Side-chain swaps in a minibinder against a Nocardioidaceae NUDIX hydrolase

Target, the NUDIX hydrolase: MPYTSAFPPFAVTVDMVVLADAGRQVLLVRRGGPPYEGSLALPGGFVEIDESLDAAARRELAEETGVDISKVPIAQVGAYGEPDRDPRGRTVSIAYVALLDQVVEATAGDDAAAAGWHRVEELDEARLAFDHARILADAMHR

Starting binder, 63 residues: MTYEEMLALIERFRGHFLEPNVAFHQEIVRMLLAGEPIDKDNARQLERFRRRLEALDREDRAR

Backbone model:
Amino acid sequence: MPYTSAFPPFAVTVDMVVLADAGRQVLLVRRGGPPYEGSLALPGGFVEIDESLDAAARRELAEETGVDISKVPIAQVGAYGEPDRDPRGRTVSIAYVALLDQVVEATAGDDAAAAGWHRVEELDEARLAFDHARILADAMHR
Amino acid sequence: MTYEEMLALIERFRGHFLEPNVAFHQEIVRMLLAGEPIDKDNARQLERFRRRLEALDREDRAR
């Protein structure tokens, strides 16, 4: 175990805002279990100990949705670190955004119940897990 | 430790955690008792939580 701490640990996650159709559609997954089971969420997950943030964002997107953006520029939206944002534990998320010209096929990974494109203007913010509605809103204003 | 033992430790040491953390881990353990699958992220977080409970239990018994 190359890293240990005498202090309570933080976990780091990444979340990926993938937009298409001039920002009118966003790629979301449906959560298959707690927390927020059944809610929509941005594709994302925990950063591995030896993994860069950018690599984690691209990897989680591909694992959860099958969408490969290895050749698409991404930009960092921000860091989201409210102490109670994630009931699993103390977690900071680093959010990224990418813009595709058009929607592409998405297929849910093993842990997600569904993956697909949603029209941003039709989204009910209450359906989004964690603080993902705020992340999406921030990404839309870049 | 068994899942029933873990639930007991969660109750015993709940004052060491935020209430949403307690509720989340209780839900995950109850799913496992019912034979329901959990995803890899939740399994990883539950293992970290289990280690924390064991440490608290060891400290408590050392008093």

The target's site consists mostly of loops, including Pro34–Pro35 and the stretch from Asp84 to Gly89, alongside strand residues such as Phe46. The binder meets it mainly with its second and third helices. On helix 2, Phe24 lies against target Pro34, Pro35, Pro87 and Arg88. On helix 3, Asp41, Arg44 and Gln45 gather around target Phe46.

All structures and binding changes described here are computed, and none has been confirmed by measurement. Each variant is made from, and compared with, the best design so far, called the parent.

Variant 1. Given D41L, the model would expect diminished binding. Binder Asp41, on helix 3, rests against target Phe46. Leucine might seem a natural partner for that ring, yet the variant cannot be placed reliably on the target. The position may need a small polar group, though the contacts do not show why. The parent stays.

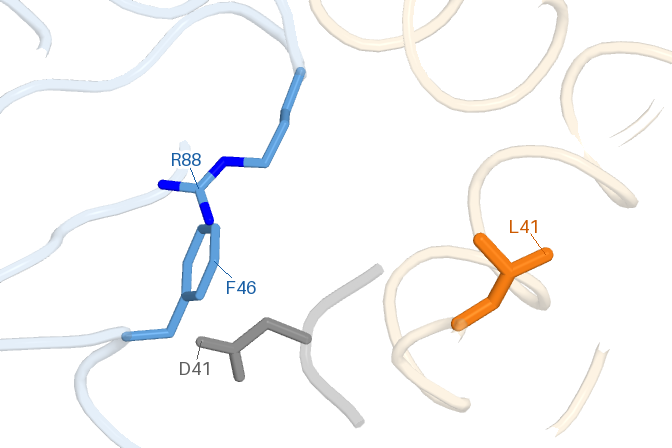
D41L near target Phe46 and Arg88, overlaid on the parent's pose, with the old side chain gray, the new one orange and target residues blue. Throughout, dashed lines are the polar contacts of just the one model drawn; a bond that most other predictions lack is treated as absent in the text.

Variant 2. For the F24W, I28K and N42G variant, the predicted affinity declines. The swaps enlarge the binder's ring against target Pro34 and Pro35, add charge where Ile28 grazes target Pro34, and remove Asn42's hydrogen bond to that proline's backbone. No dependable pose emerges, and any of the three could be responsible. None is kept.

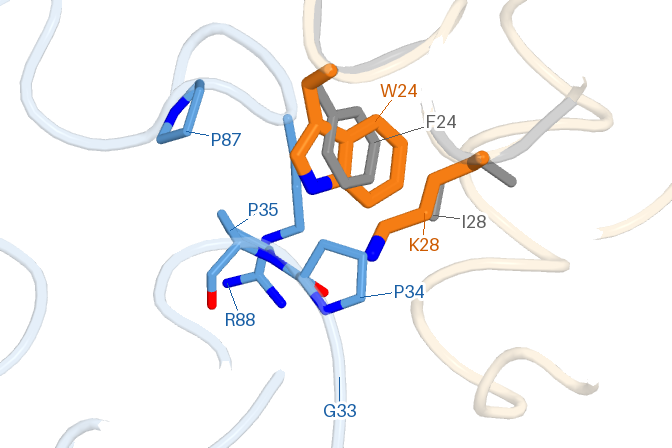
F24W and I28K, overlaid on the parent's pose, near target Pro34, Pro35, Pro87 and Arg88.

Variant 3. Should N21Q, E27Q and Q45F be adopted, the target is predicted to be held much more tightly. Binder Phe45 keeps the glutamine's contacts with target Phe46 and Arg88 and also reaches Ala11 and Gly89, plausibly filling a largely nonpolar recess. Binder Gln27 stays against target Pro34, while Gln21 gives up a hydrogen bond to the backbone of target Pro87.

Elsewhere, binder Asn42 gains a hydrogen bond to target Arg88, binder Arg48 bonds to the backbone of target Pro9 and Phe10, and binder Phe24 leaves target Pro87. The new ring is an attractive explanation but is not tested alone. This variant becomes the parent.

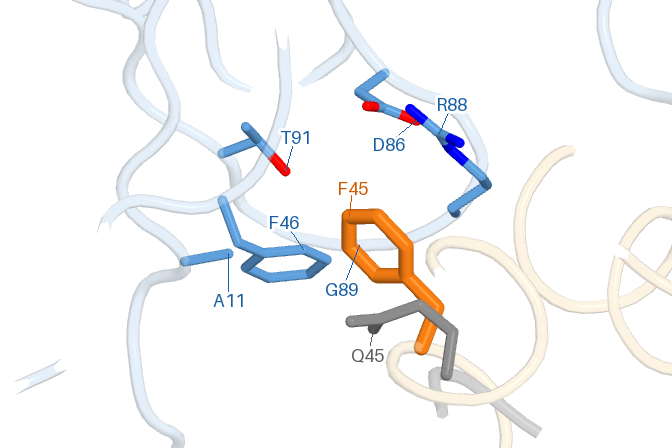
Q45F among target Ala11, Phe46, Arg88 and Gly89.

Variant 4. F24I, D39Q and F45L may render the binder far less potent at binding the target, according to the prediction. Two binder rings give way to smaller aliphatic groups, and the loop residue beside target Asp111 lengthens. The binding mode becomes uncertain, perhaps because branched chains cannot replace broad, flat packing surfaces. The parent is retained.

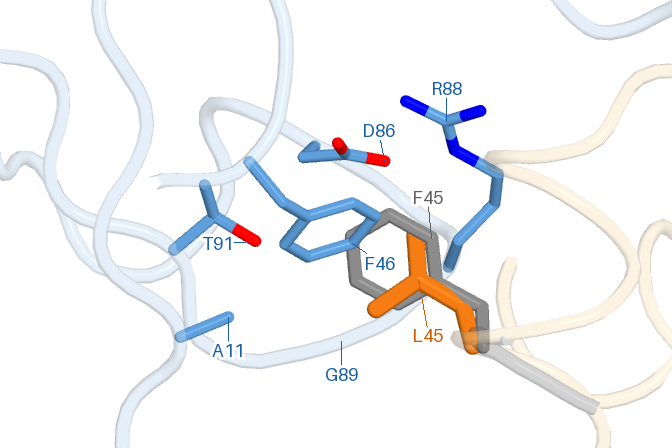
F45L with target Ala11, Phe46, Arg88 and Gly89.

Variant 5. Judged against the parent, the combination of Q21V, F45Y and D57E confers essentially no change in predicted binding. Binder Tyr45 preserves the phenylalanine's packing and adds hydrogen bonds to target Asp86 and Thr91. Binder Val21 only brushes target Pro87, position 57 has no lasting contact either way, and binder Arg52 leaves target Pro8. The new bonds may merely repay the cost of stripping water from the hydroxyl, or the other swaps may offset them. The swaps are not carried forward.

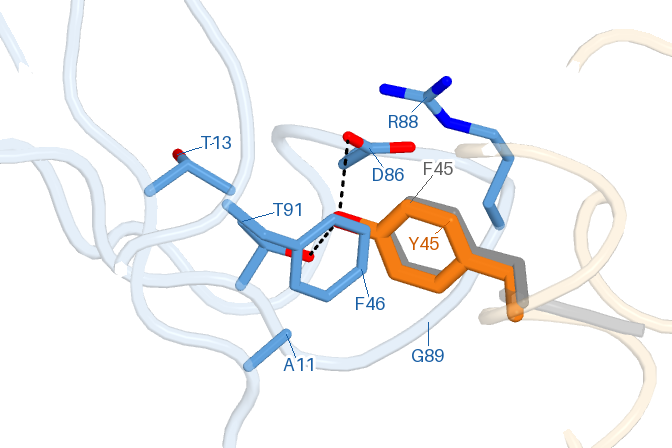
F45Y with target Phe46, Asp86, Arg88 and Thr91.

Variant 6. Given F24E, M31P and F45Y, the model would expect greatly diminished binding. It finds no convincing arrangement for the complex. Since Tyr45 is tolerated in variant 5, suspicion falls on the other binder swaps: Glu24 puts a charge against the target's prolines, and Pro31 may distort helix 2 where methionine touches target Pro34. The parent stands.

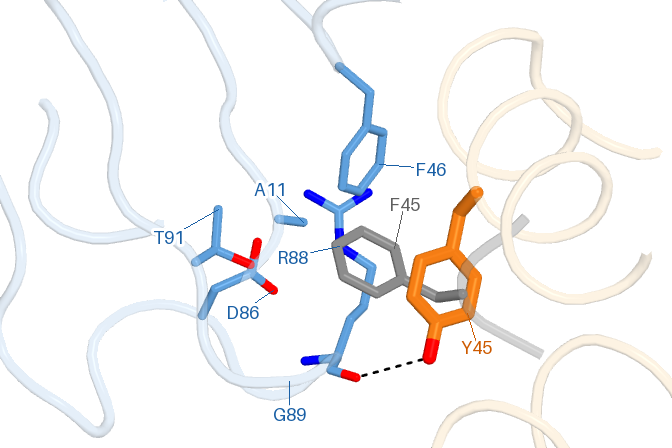
F45Y beside target Ala11, Phe46, Asp86 and Arg88.

Variant 7. For the D39H, R44N and F45D variant, the computed affinity falls sharply, and the pose is unresolved. Binder Arg44 normally lies on target Phe46 and forms a salt bridge with target Glu48, which a short, neutral asparagine cannot do. Binder Asp45 would bring a carboxylate near target Asp86, and His39 adds bulk beside target Asp111. These possible costs cannot be separated, and all three swaps are dropped.

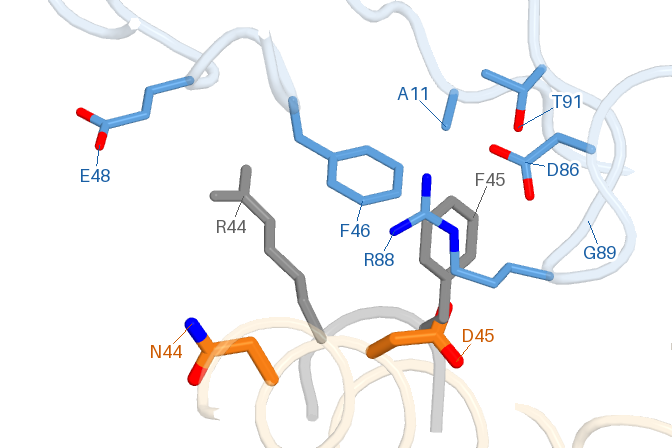
F45D and R44N near target Phe46, Glu48, Asp86 and Arg88.

Variant 8. Should D39N be adopted, the target is expected to be held more weakly. This binder loop residue touches target Asp111 before and after, and binder Lys40 now joins it. Removing one of two neighboring negative charges would ordinarily seem helpful, so the contacts leave the decline unexplained. The parent is unchanged.

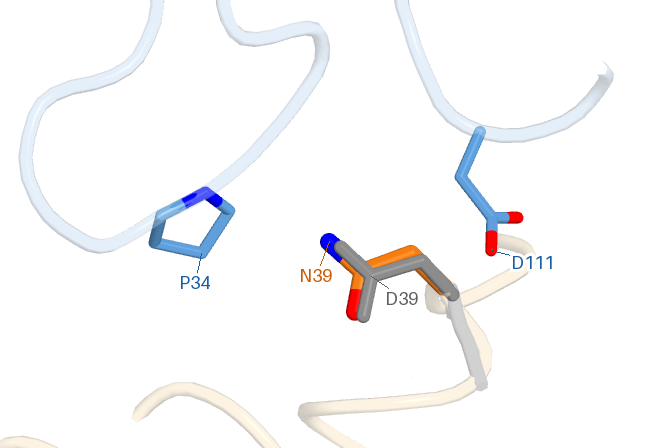
D39N with target Pro34 and Asp111.

Variant 9. P20R, D39S and R48M may render the binder more potent at binding the target, as modelled. On helix 2, binder Arg20 keeps the proline's contact with target Pro87 and adds hydrogen bonds to target Tyr36 and the backbone of target Asp84. Binder Ser39 remains against target Asp111. On helix 3, Met48 trades the arginine's backbone hydrogen bonds for nonpolar packing on target Pro9, while still touching Ala11.

Binder His25 also shifts from simply touching target Arg88 to hydrogen bonding with its backbone. No single swap can be credited, and all three enter the new parent.

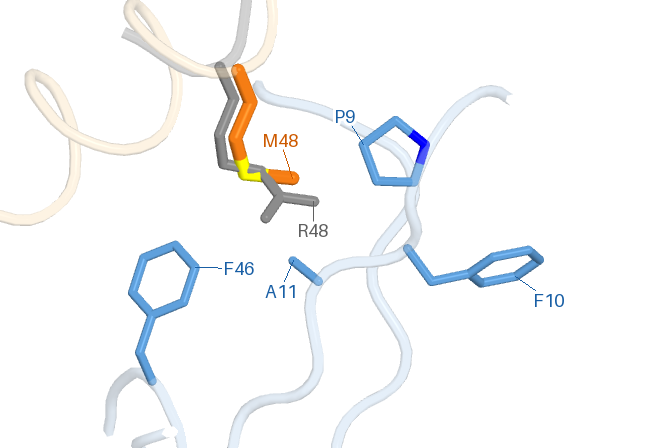
R48M beside target Pro9, Phe10 and Ala11.

Variant 10. Judged against the parent, the set R20Y, F24L and D41T confers greatly diminished predicted binding. Binder Tyr20 still touches target Pro87 but makes neither of the arginine's hydrogen bonds. Binder Leu24 keeps the phenylalanine's partners and adds target Pro87, and Thr41 stays on target Phe46. Binder Leu18 and Arg52 lose touch with target Asp84 and Pro8, respectively. A similar set of neighbors evidently need not mean an equally good fit. The parent is kept.

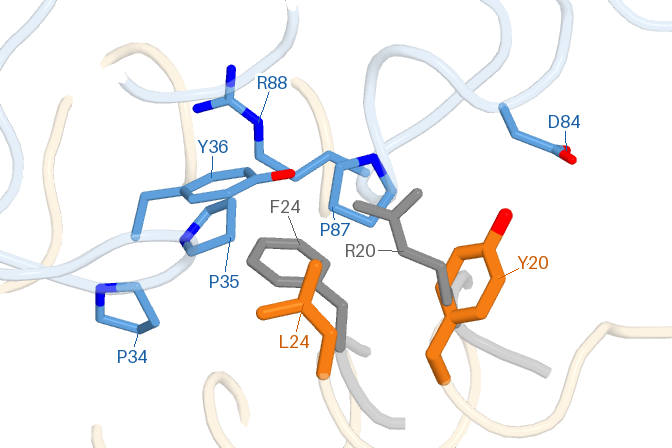
F24L and R20Y near target Pro34, Pro35, Tyr36, Asp84 and Pro87.

Variant 11. Given H25L, the model would expect much weaker binding. Binder His25, on helix 2, hydrogen bonds to the backbone of target Arg88, whereas leucine has no polar group and makes no lasting contact. Binder Arg20 also loses both its hydrogen bonds, and new contacts from binder Lys40 to target Glu60 and Asp111 do not compensate. This lone swap suggests that the histidine helps seat the helix against the target loop. His25 stays.

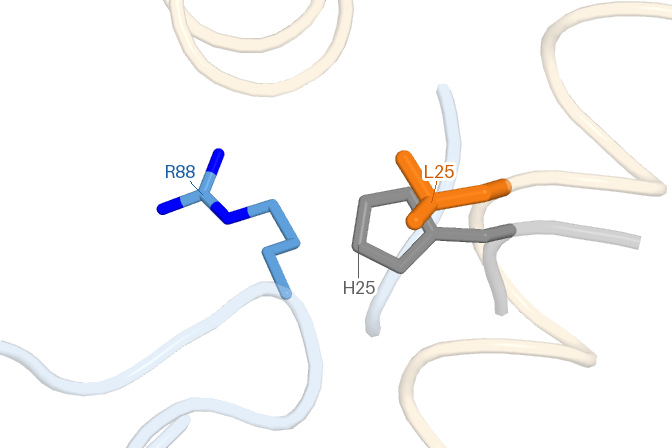
H25L beside target Arg88.

Variant 12. For the R20M, N42M and R51L variant, the predicted affinity drops steeply, with no trustworthy pose. Methionine side chains cannot reproduce the hydrogen bonds from binder Arg20 to target Tyr36 and Asp84, or from binder Asn42 to target Pro34 and Arg88. Binder Arg51 has no regular partner on the target, so the lost polar anchors are the likelier cause. The swaps are discarded.

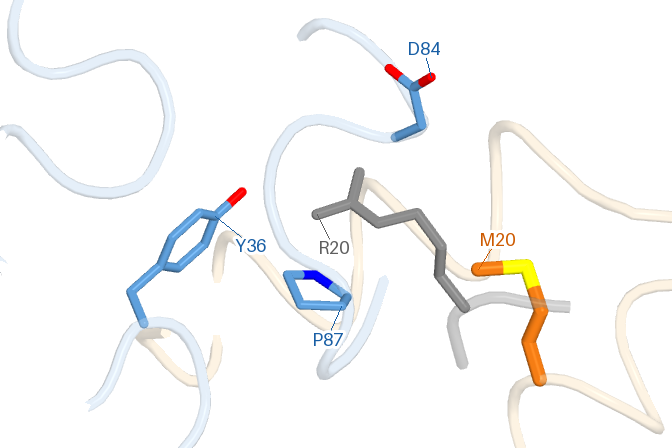
R20M, overlaid on the parent's pose, near target Tyr36, Asp84 and Pro87.

Variant 13. Should F24M, H25V and I28M be adopted, the target is predicted to be held far more weakly. The complex has no well-defined geometry. On binder helix 2, a flexible chain replaces the ring against target Pro34 and Pro35, and the marginal contact at position 28 is altered. Val25 cannot hydrogen bond through its side chain, which variant 11 suggests could be costly by itself. The parent remains.

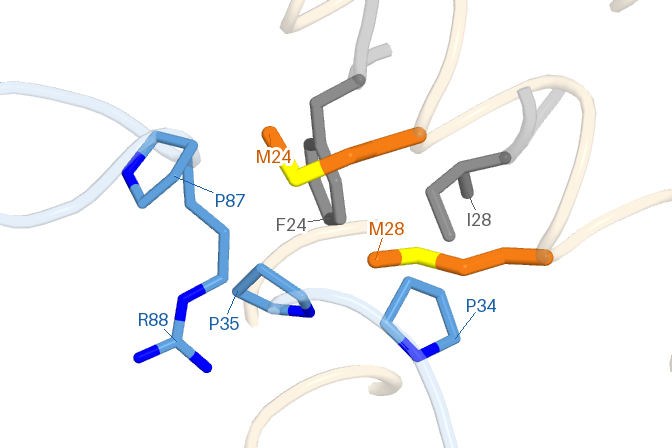
F24M and I28M near target Pro34, Pro35, Pro87 and Arg88.

Variant 14. N42G, F45D and M48A may render the binder much less potent at binding the target, by the model's estimate. Binder helix 3 loses its hydrogen-bonding amide, its ring against target Phe46, and most of the side chain covering target Pro9 and Ala11. Glycine may also loosen the helix. No reliable placement is found, and none of the swaps is retained.

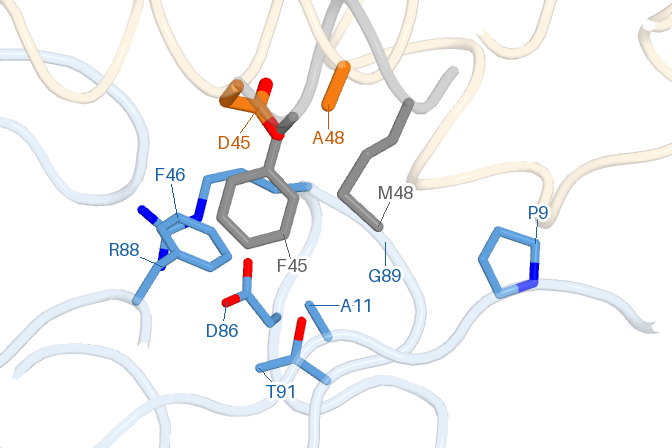
F45D and M48A near target Pro9, Ala11, Phe46 and Arg88.

Variant 15. Judged against the parent, R20Q confers improved predicted binding. Binder Gln20 keeps the hydrogen bond to the backbone of target Asp84 and the packing on target Pro87, but gives up the bond to target Tyr36. Neither that bond nor the positive charge is therefore needed. The shorter amide may make the backbone contact with less loss of flexibility. This variant becomes the parent.

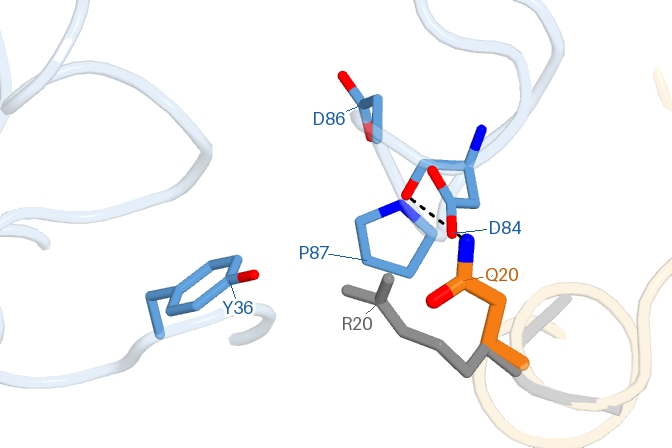
R20Q with target Tyr36, Asp84, Asp86 and Pro87.

Variant 16. Given Q27F, M31F and F45I, the model would expect greatly diminished binding. Binder Phe27 still meets target Pro34, but Phe31 loses the methionine's contact there. Binder Ile45 touches target Phe46 and Arg88 without reaching Ala11 or Gly89, and binder Ser39 leaves target Asp111. Poorer filling at position 45 is a plausible contributor, though it is not isolated. The parent is retained.

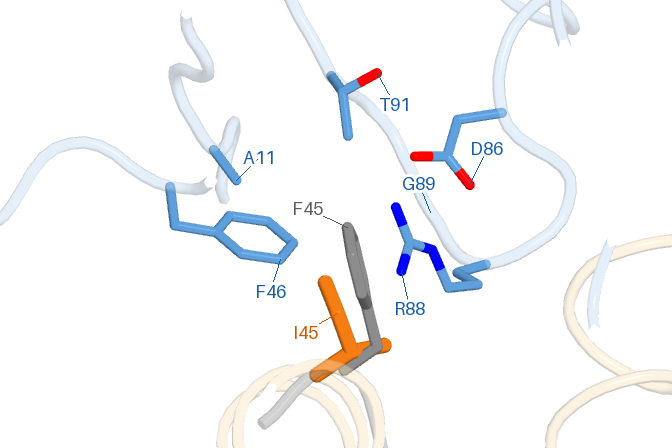
F45I among target Ala11, Phe46, Arg88 and Gly89.

The best design overall is variant 15, which differs from the start by P20Q, N21Q, E27Q, D39S, Q45F and R48M. It has a confidently modelled interface and is predicted to bind far better than the starting binder.

Final sequence: MTYEEMLALIERFRGHFLEQQVAFHQQIVRMLLAGEPISKDNARFLEMFRRRLEALDREDRAR

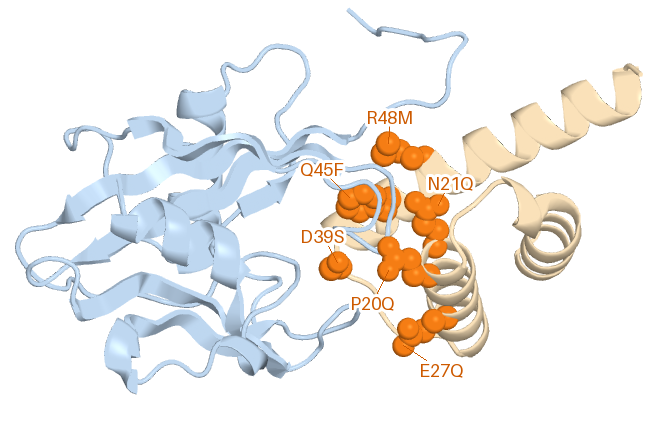
The final complex, with the target pale blue, the binder pale orange and side chains that differ from the start as orange spheres.

The predictions favor a binder that combines aromatic packing with hydrogen bonds to the backbone of the target's loops. Binder position 45 suits a ring spanning target Ala11, Phe46, Arg88 and Gly89, with tyrosine apparently tolerated as well as phenylalanine. Binder Phe24 covers target Pro34, Pro35 and Arg88. Every variant replacing it fares worse, although each also carries other swaps.

The favored polar anchors are binder Gln20 to target Asp84, His25 to target Arg88, and Asn42 to target Pro34 and Arg88. Single swaps support the first two. Around them, binder Arg44 pairs with target Glu48, Met48 covers target Pro9 and Ala11, and Gln27 and Met31 flank target Pro34.

The predictions disfavor nonpolar replacements for those anchors, and aliphatic or acidic residues at binder positions 24 and 45. Neutralizing an acid is not automatically useful either: Asn39 is worse than aspartate despite the neighboring target Asp111, and binder Asp41 is preferred to leucine even though it sits near target Glu64 in the final model.